Side-chain replacements in a minibinder against a putative PIN family toxin

The target, a putative toxin-antitoxin system toxin from Gammaproteobacteria, or possibly one domain of it: MKMNKLPQIVIDTCVLISALLSRQGASFNLLKRLGTGEFEINLSVPLCFEYESIAKRIALEKQLQLTEKDIEELVEIMTKSANLWKIYFLTRPFLPDPNDELLLELAFHANCDFIVTHNLKDFRGVKDYFGIEVVTPKQFIQFLETQHQE

The starting 73-residue minibinder: NEKKEREEEIERLMRRIEEAAELAAKFSERFAKRLKKGGNEDDVSIAFLLLIFAFNILARLIAKLIELLKKQQ

Here is the predicted structure of the unmutated complex.
């Protein structure tokens, strides 16, 4: 299906982490395309905080040559390319994991078309209940390729 | 005044281009230092990603500027 507007997505933290660990994967390939005008990402302050917190932890655990400043700058430049949303917590969570719920609340509030994650099963029920597609980075890239066909 | 508004838009866009170019230069230098160090490319993927983000932003802003300048003809 061709969309008349840029796809609105949220990116699960696990996708960001995968991109930091490997340049060969779909996660890295997806993030390389940020800012190209093919889609728009949506962020919230809590999600940005989660990105920084987990990326700093993984960099330490994996002994990556990344400083905390490198990670802070990565998140900052992502926000320059994103729609930023102010999110108020809801009292009735849909998903059992609070981090997944945070991502879902953002996606719903921002009227996103896609949640991009490696963990599809953690978001079971989201498409049926909220009408938001839950896809992997590879599946999302495949979707983008269909948008370029004439 | 449409001419004044267009000139202001071009000025704002040029300022954004300057900011994006400064980021690209900073990240290029950082990436080059990581390469000289001889580090594992998997360990420096964030430096490479930062550089790509900066170039993507810069390219899009330049494309917008070119489009605006064509409308002045």
């Amino acid at each position: 299906m061709k969309m008349n507007k840029l796809p609105q997505i949220v990116i699960d933290t696990c996708v960001l982490i995968s991109a930091l660990l490997s340049r060969q994967g779909a996660s890295f390939n997806l993030l390389k395309r940020l800012g190209t005008g093919e889609f728009e990402i949506n962020l919230s302050v809590p999600l940005c905080f989660e990105y920084e917190s987990i990326a700093k932890r993984i960099a330490l655990e994996k002994q990556l040559q990344l400083t905390e400043k490198d990670i802070e700058e990565l998140v900052e430049i992502m926000t320059k390319s994103a729609n930023l949303w102010k999110i108020y917590f809801l009292t009735r969570p849909f998903l059992p994991d609070p981090n997944d719920e945070l991502l879902l609340e953002l996606a719903f509030h921002a009227n996103c078309d896609f949640i991009v994650t490696h963990n599809l099963k953690d978001f079971r029920g989201v498409k049926d209940y909220f009408g938001i597609e839950v896809v992997t980075p590879k599946q999302f890239i495949q979707f983008l390729e269909t948008q370029h066909q004439e | 005044n449409e001419k004044k508004e267009r000139e202001e838009e071009i000025e704002r866009l040029m300022r954004r281009i300057e900011e994006a170019a400064e980021l690209a230069a900073k990240f290029s230098e950082r990436f080059a230092k990581r390469l000289k160090k001889g580090g594992n490319e998997d360990d420096v993927s964030i430096a490479f990603l930062l550089l790509i983000f900066a170039f993507n932003i810069l390219a899009r802003l330049i494309a917008k500027l070119i489009e605006l300048l064509k409308k002045q003809q």

The site was mostly helical, with hydrophobic target residues (L20, F28, L31, L34, L66, L74, I77) alongside charged ones (R23, K32, D70, E73). The binder's second helix lay against the former, while its first reached D70 and E73. All structures and binding outcomes here were computed, not measured. Replacements always refer to the binder, and each variant was made from and compared with the reference, the best design up to then.

1. L49A+F53Y moved predicted binding downward. L49 had rested against target F28, L31 and K32, and F53 against L31, L34, L74, I77 and M78. The variant could not be placed reliably. Shortening one hydrophobic side chain and adding a hydroxyl to the other could each have hurt.

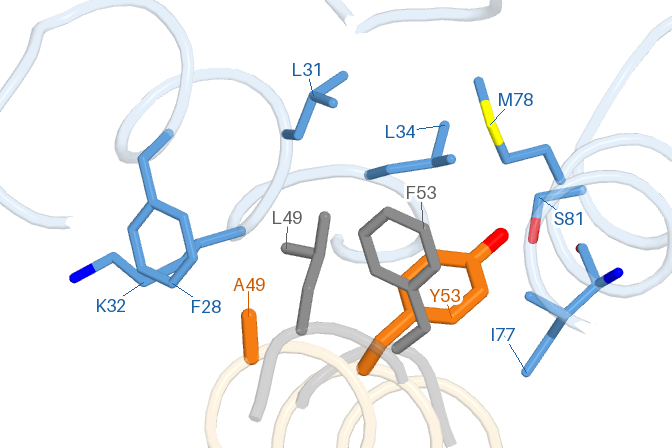
L49A+F53Y laid onto the earlier pose near target F28, L31, L34 and I77, with old side chains gray, new ones orange and target residues blue. Only one of the repeated predictions is pictured each time, with dashes for its possible hydrogen bonds; the description keeps to bonds found in a majority of the models.

2. I46L+L49F left modelled engagement comparable to the reference. L46 kept target L66 but lost L20, while F49 retained the leucine's partners, F28, L31 and K32. Position 49 apparently had room for an aromatic ring. Neither replacement was kept.

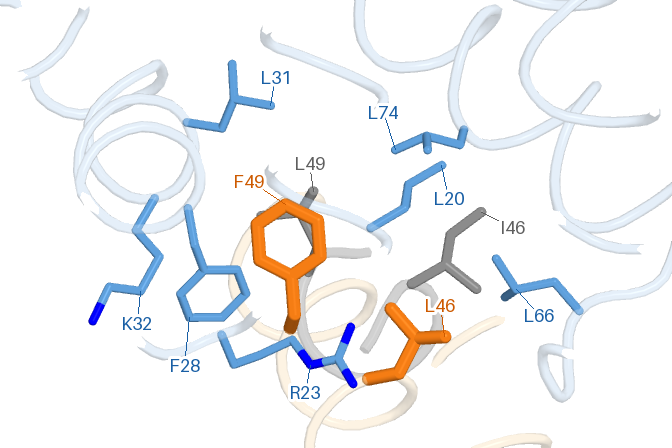
I46L+L49F with target L20, F28, L31, K32 and L66.

3. R60Y was a neutral change in the predictions. The arginine had grazed target G35 and G37, and the tyrosine settled against G37. This loop seemed indifferent to losing the charge, and R60 stayed.

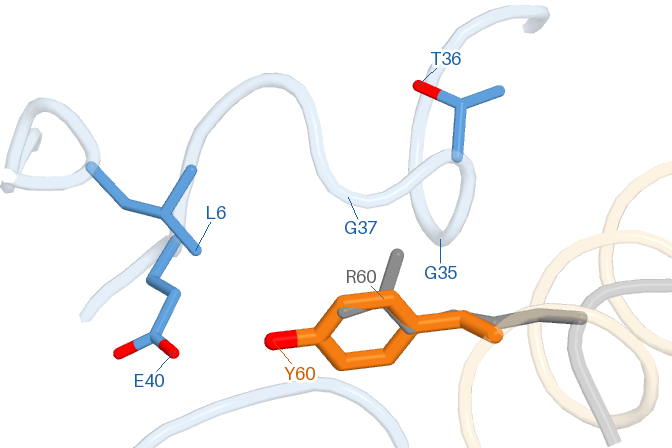
R60Y beside target G35, T36 and G37.

4. V44I sent predicted binding upward and became the reference. Valine had no consistent partner, and isoleucine only brushed target R23, too little to explain the gain. Contacts appeared elsewhere (binder N40 with target Q65, D42 with L66, L50 with E73), so the effect may have been indirect.

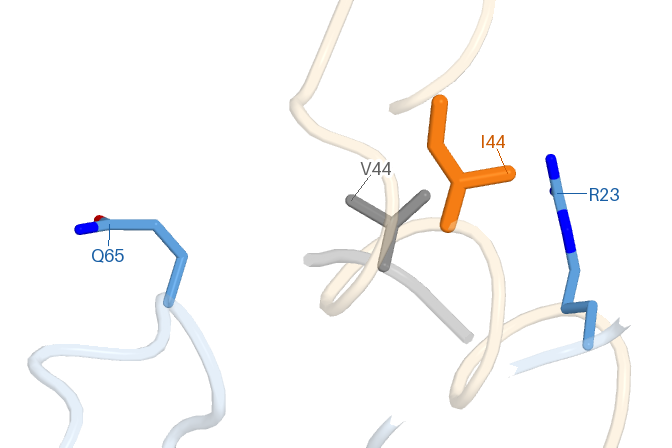
V44I with target R23 and Q65.

5. L49Q reduced modelled engagement sharply. Leucine's contacts with target F28, L31 and K32 gave way to an uncertain binding mode. Since phenylalanine had been tolerated, the likely trouble was a polar amide against a hydrophobic patch.

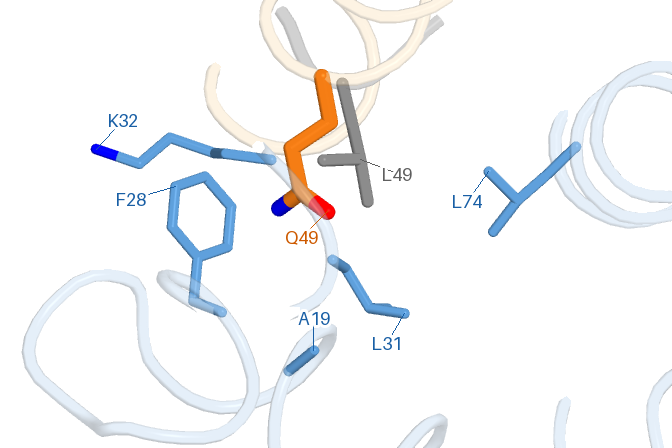
L49Q laid onto the earlier pose, with target F28, L31 and K32.

6. R30K+L50V was a predicted setback. R30 had formed salt bridges to target D70 and E73, whereas lysine, with its more compact charged group, reached only E73. V50 kept L74 and traded E73 for I77. Binder D43 also ended up near the like-charged target D70. The individual effects could not be separated.

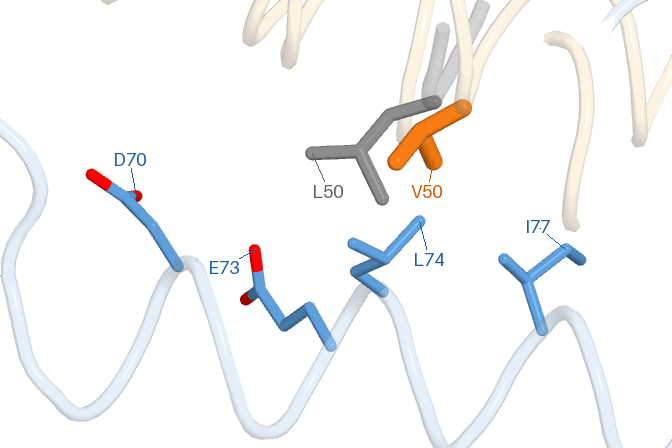
L50V with target D70, E73, L74 and I77.

7. K26Y+L50R drove predicted binding steeply downward. K26 had paired with target E73, and L50 had lain against E73 and L74. No dependable pose emerged. Removing a salt bridge and pushing a charge against L74 were both plausible causes.

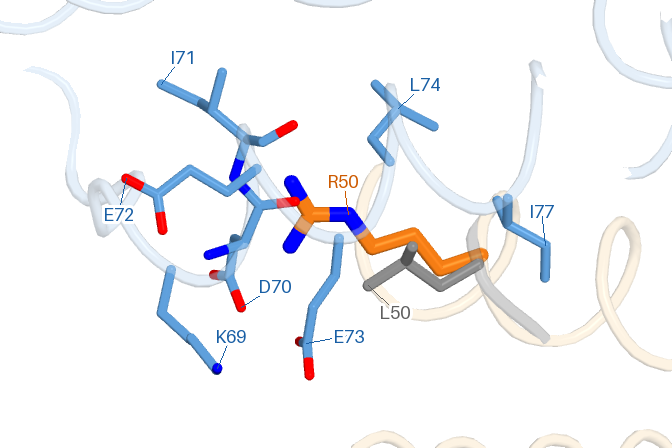
L50R laid onto the earlier pose, with target D70, E73 and L74.

8. I57G greatly reduced modelled engagement. Isoleucine had covered target I77, and without it the binder's placement became uncertain. Glycine offers no side chain for packing and tends to destabilize helices, and either could have mattered.

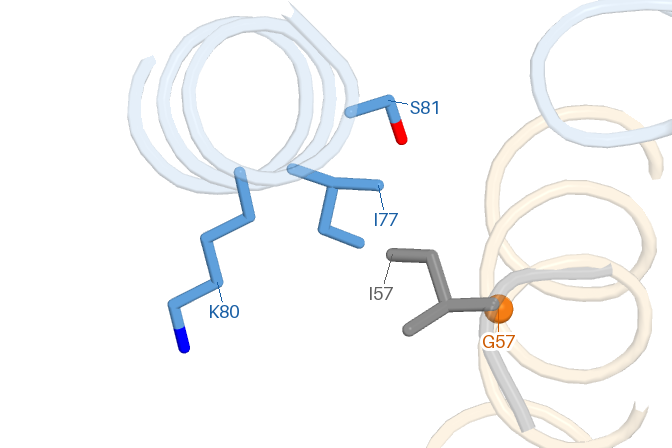
I57G with target I77, K80 and S81.

9. R34Y was a setback in the predictions. The salt bridge to target D70 became a hydrogen bond, and binder N40, D42 and I46 lost contacts with target Q65, L66 and D70, respectively. A neutral donor appeared to be a poor substitute for a positive charge.

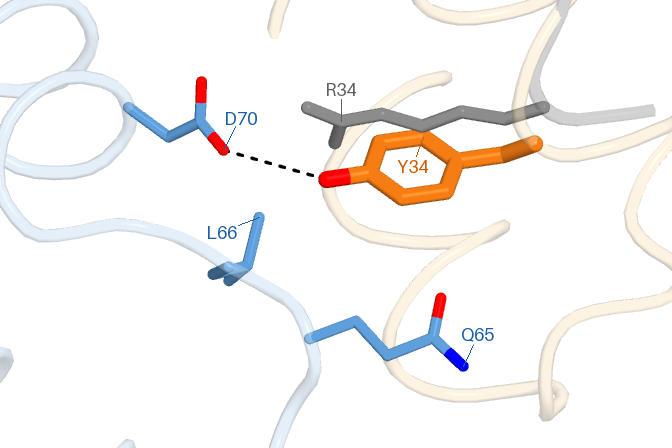
R34Y with target Q65, L66 and D70.

10. E41D+S45G took predicted binding downward. D41 preserved the salt bridge to target R23 but no longer leaned against its side chain. S45 had touched and hydrogen-bonded to R23, while glycine scarcely reached R23 or F28. Charge pairing alone did not seem enough to offset these losses.

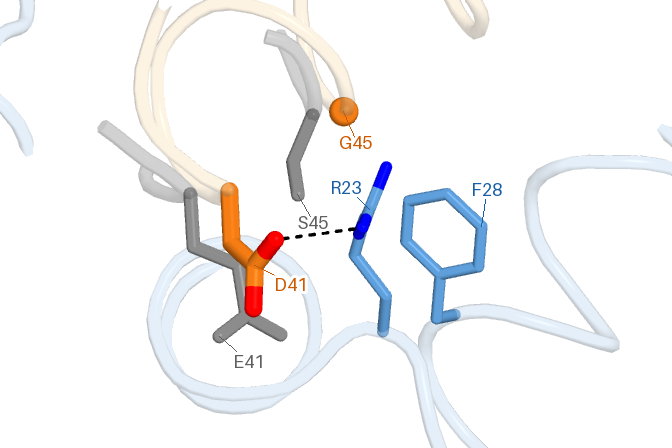
E41D+S45G with target R23 and F28.

11. D42P+D43A improved modelled engagement, and both replacements entered the reference. P42 kept contact with target L64 and L66 but lost Q65, including a backbone hydrogen bond. A43 only skimmed Q65, which D43 had rested on, and binder N40 gained a hydrogen bond to Q65. Proline often suits the start of a helix, and removing acids near the target's leucines and D70 may also have helped.

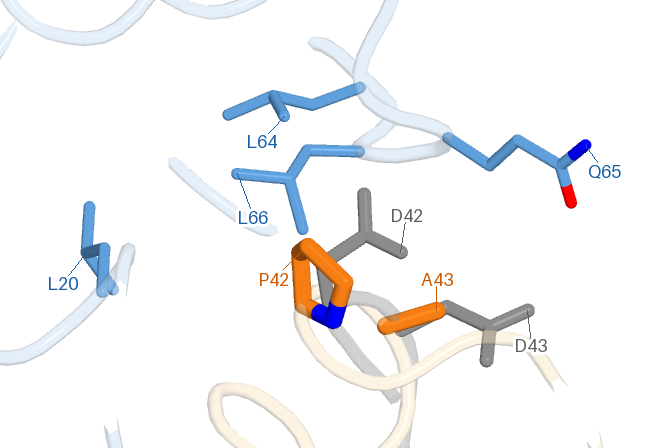
D42P+D43A with target L64, Q65 and L66.

12. R34M+P42A was a large predicted setback. M34 lost the salt bridge to target D70 and found no lasting partner, while A42 still touched L64 and L66. Together with R34Y, this pointed toward the missing charge, although losing proline's rigidity could have contributed.

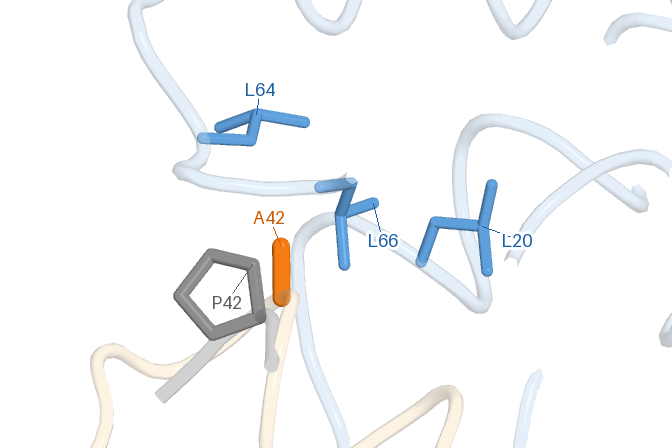
P42A with target L20, L64 and L66.

13. E19D+N56D moved predicted binding upward, and both were carried forward. Position 19 had no regular partner before or after. N56 had hydrogen-bonded to the backbone of target K32 and L34, whereas D56 lay against L34 and bonded to S81. Binder I44 also gained contact with target R23, and S45 with L20. The contacts did not show which replacement was responsible.

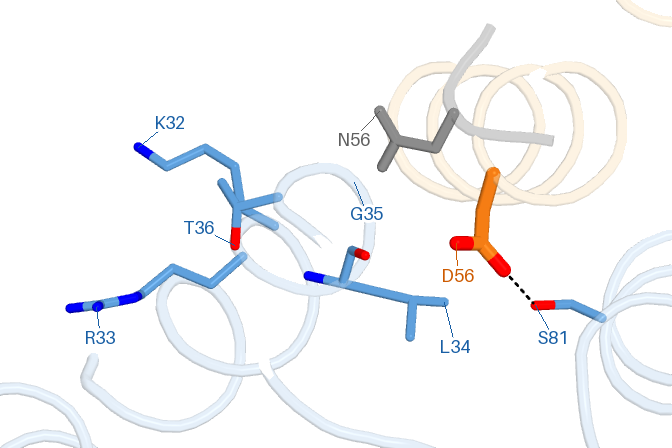
N56D with target K32, L34, G35 and S81.

14. D56N+I57L left modelled engagement far below the reference. N56 exchanged the bond to target S81 for one to the L34 backbone. I57 had spanned target I77, K80 and S81, but leucine reached only K80. Since asparagine had served in earlier references, the lost I77 contact was the likelier cause, suggesting that shape mattered as well as hydrophobicity.

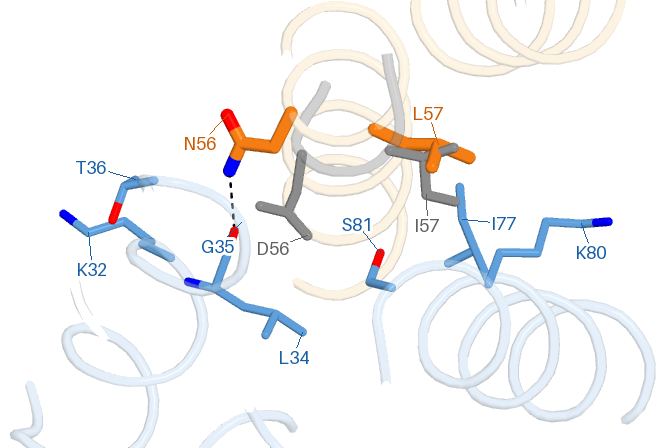
D56N+I57L with target L34, I77, K80 and S81.

15. E41D+D56N was a predicted setback. D41 kept the salt bridge to target R23 and added a backbone hydrogen bond, while N56 again switched from target S81 to the L34 backbone. These contacts did not readily explain the decline, though both variants containing E41D had fared worse.

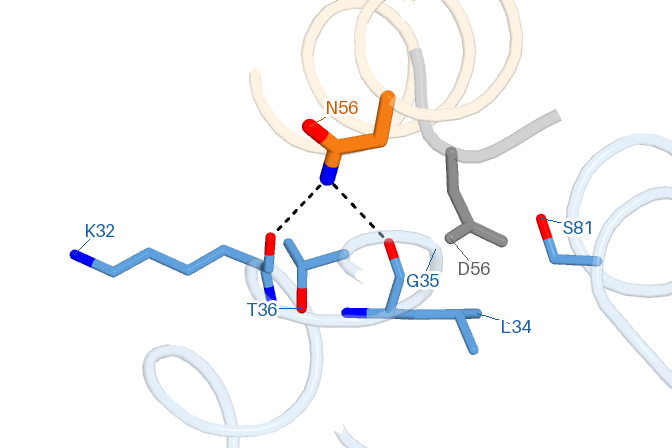
D56N with target L34, G35 and S81.

16. F53I+D56N shifted predicted binding upward and became the reference. F53 had touched target L34, I41, L74, I77, M78 and S81, while isoleucine touched just L34 and I77. N56 gave up S81, bonded to the target's K32 and L34 backbone, and lay against G35 and T36. Binder L23 gained target K80, and L49 regained K32. The smaller residue at 53 may have let the helix seat better, but it was never tested alone.

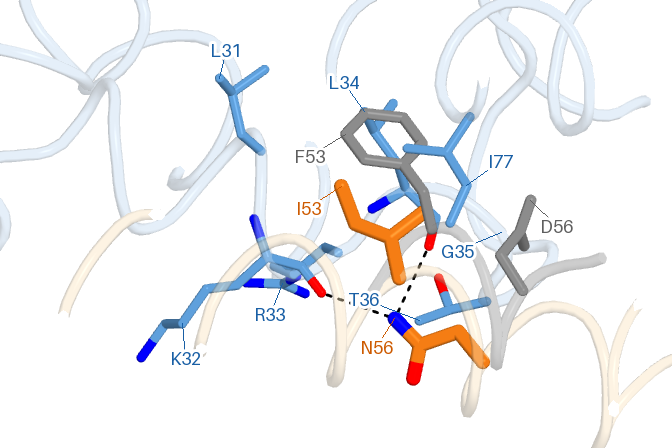
F53I+D56N with target K32, L34, G35, T36 and I77.

17. E41Q+I46Y cut modelled engagement severely. Q41 lost the salt bridge to target R23. Y46 kept isoleucine's partners (target L20, L66, D70 and L74), added I71 and made backbone hydrogen bonds, yet binder P42 lost target L66 and L49 lost L74. Either the missing charge or crowding by the ring could have outweighed the new contacts.

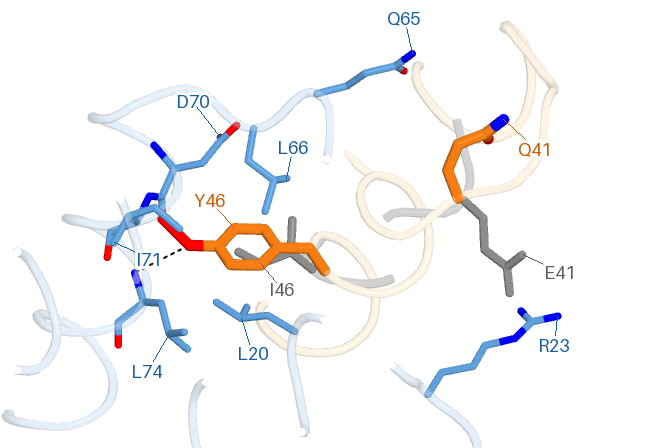
E41Q+I46Y with target L20, R23, L66, D70 and L74.

18. N40S+R60Y was predicted to be neutral. Serine moved asparagine's hydrogen bond from the backbone of target Q65 to that of L64, while still touching Q65. Y60 lay against G37, as R60 had. Both loop contacts seemed adaptable, and the reference stood.

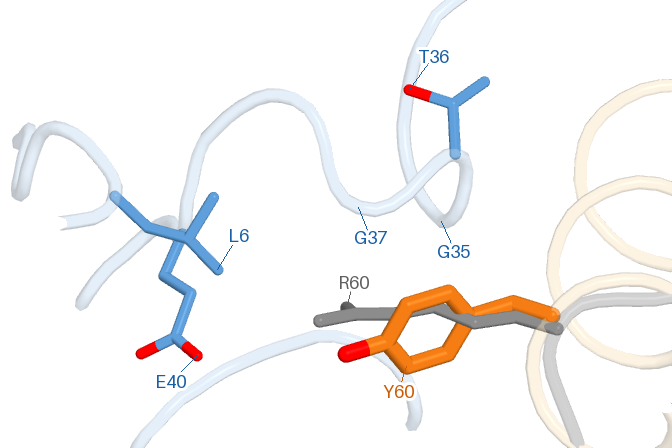
R60Y near target G35, G37 and E40.

19. E8A+S45G moved predicted binding in neither direction and was not kept. Position 8 had no stable target contact either way, and glycine gave up most of serine's contact with target R23 and F28. This tolerance made E41D the likelier culprit in variant 10, although the reference had changed since.

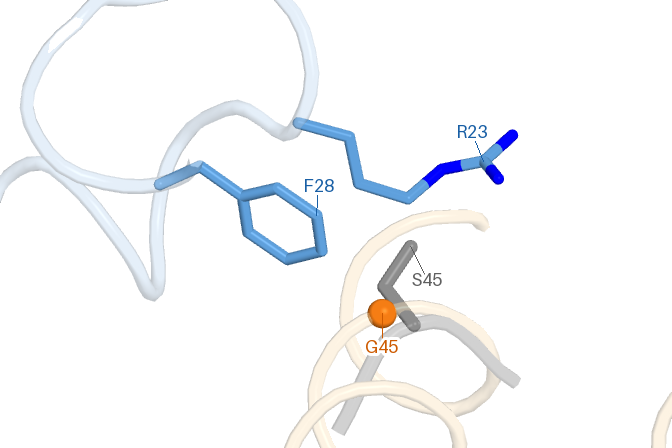
S45G with target R23 and F28.

The best design overall was variant 16, with a confidently modelled interface and far better predicted binding than the start. It carried E19D+D42P+D43A+V44I+F53I, with position 56 back at asparagine.

Its sequence: NEKKEREEEIERLMRRIEDAAELAAKFSERFAKRLKKGGNEPAISIAFLLLIIAFNILARLIAKLIELLKKQQ

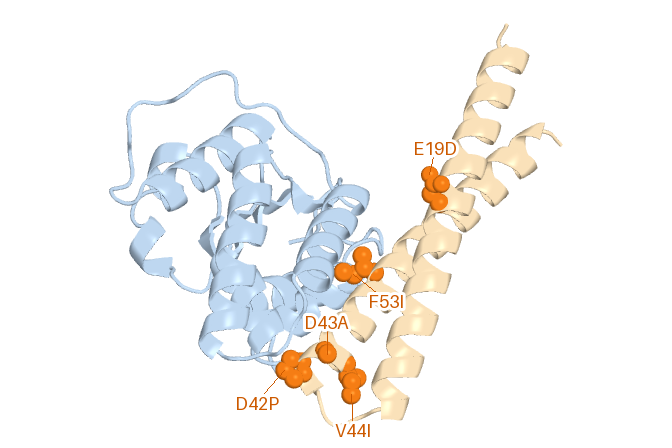
The final complex, target pale blue and binder pale orange, with side chains that differ from the start as orange spheres.

For this target, the predictions favored a well-fitted hydrophobic face on the binder's second helix: I46 against target L20, L66 and L74, leucine or phenylalanine at 49 against F28 and L31, L50 against L74, I53 against L34 and I77, and I57 against I77. Around it they favored complementary charges, with binder K26, R30 and R34 facing target D70 and E73, and binder E41 facing R23. Proline and alanine at 42 and 43 did well together, and asparagine or aspartate at 56 could each supply hydrogen bonds. Positions 40, 45 and 60 looked more forgiving.

The predictions argued against glutamine at 49, glycine at 57 and an uncharged residue at 34. Less certainly, because they came in pairs, they disfavored alanine at 49, arginine at 50, leucine at 57, tyrosine at 46 or 53, and shortening or neutralizing E41. Fit and charge pairing appeared to matter more than how much of the target a side chain touched.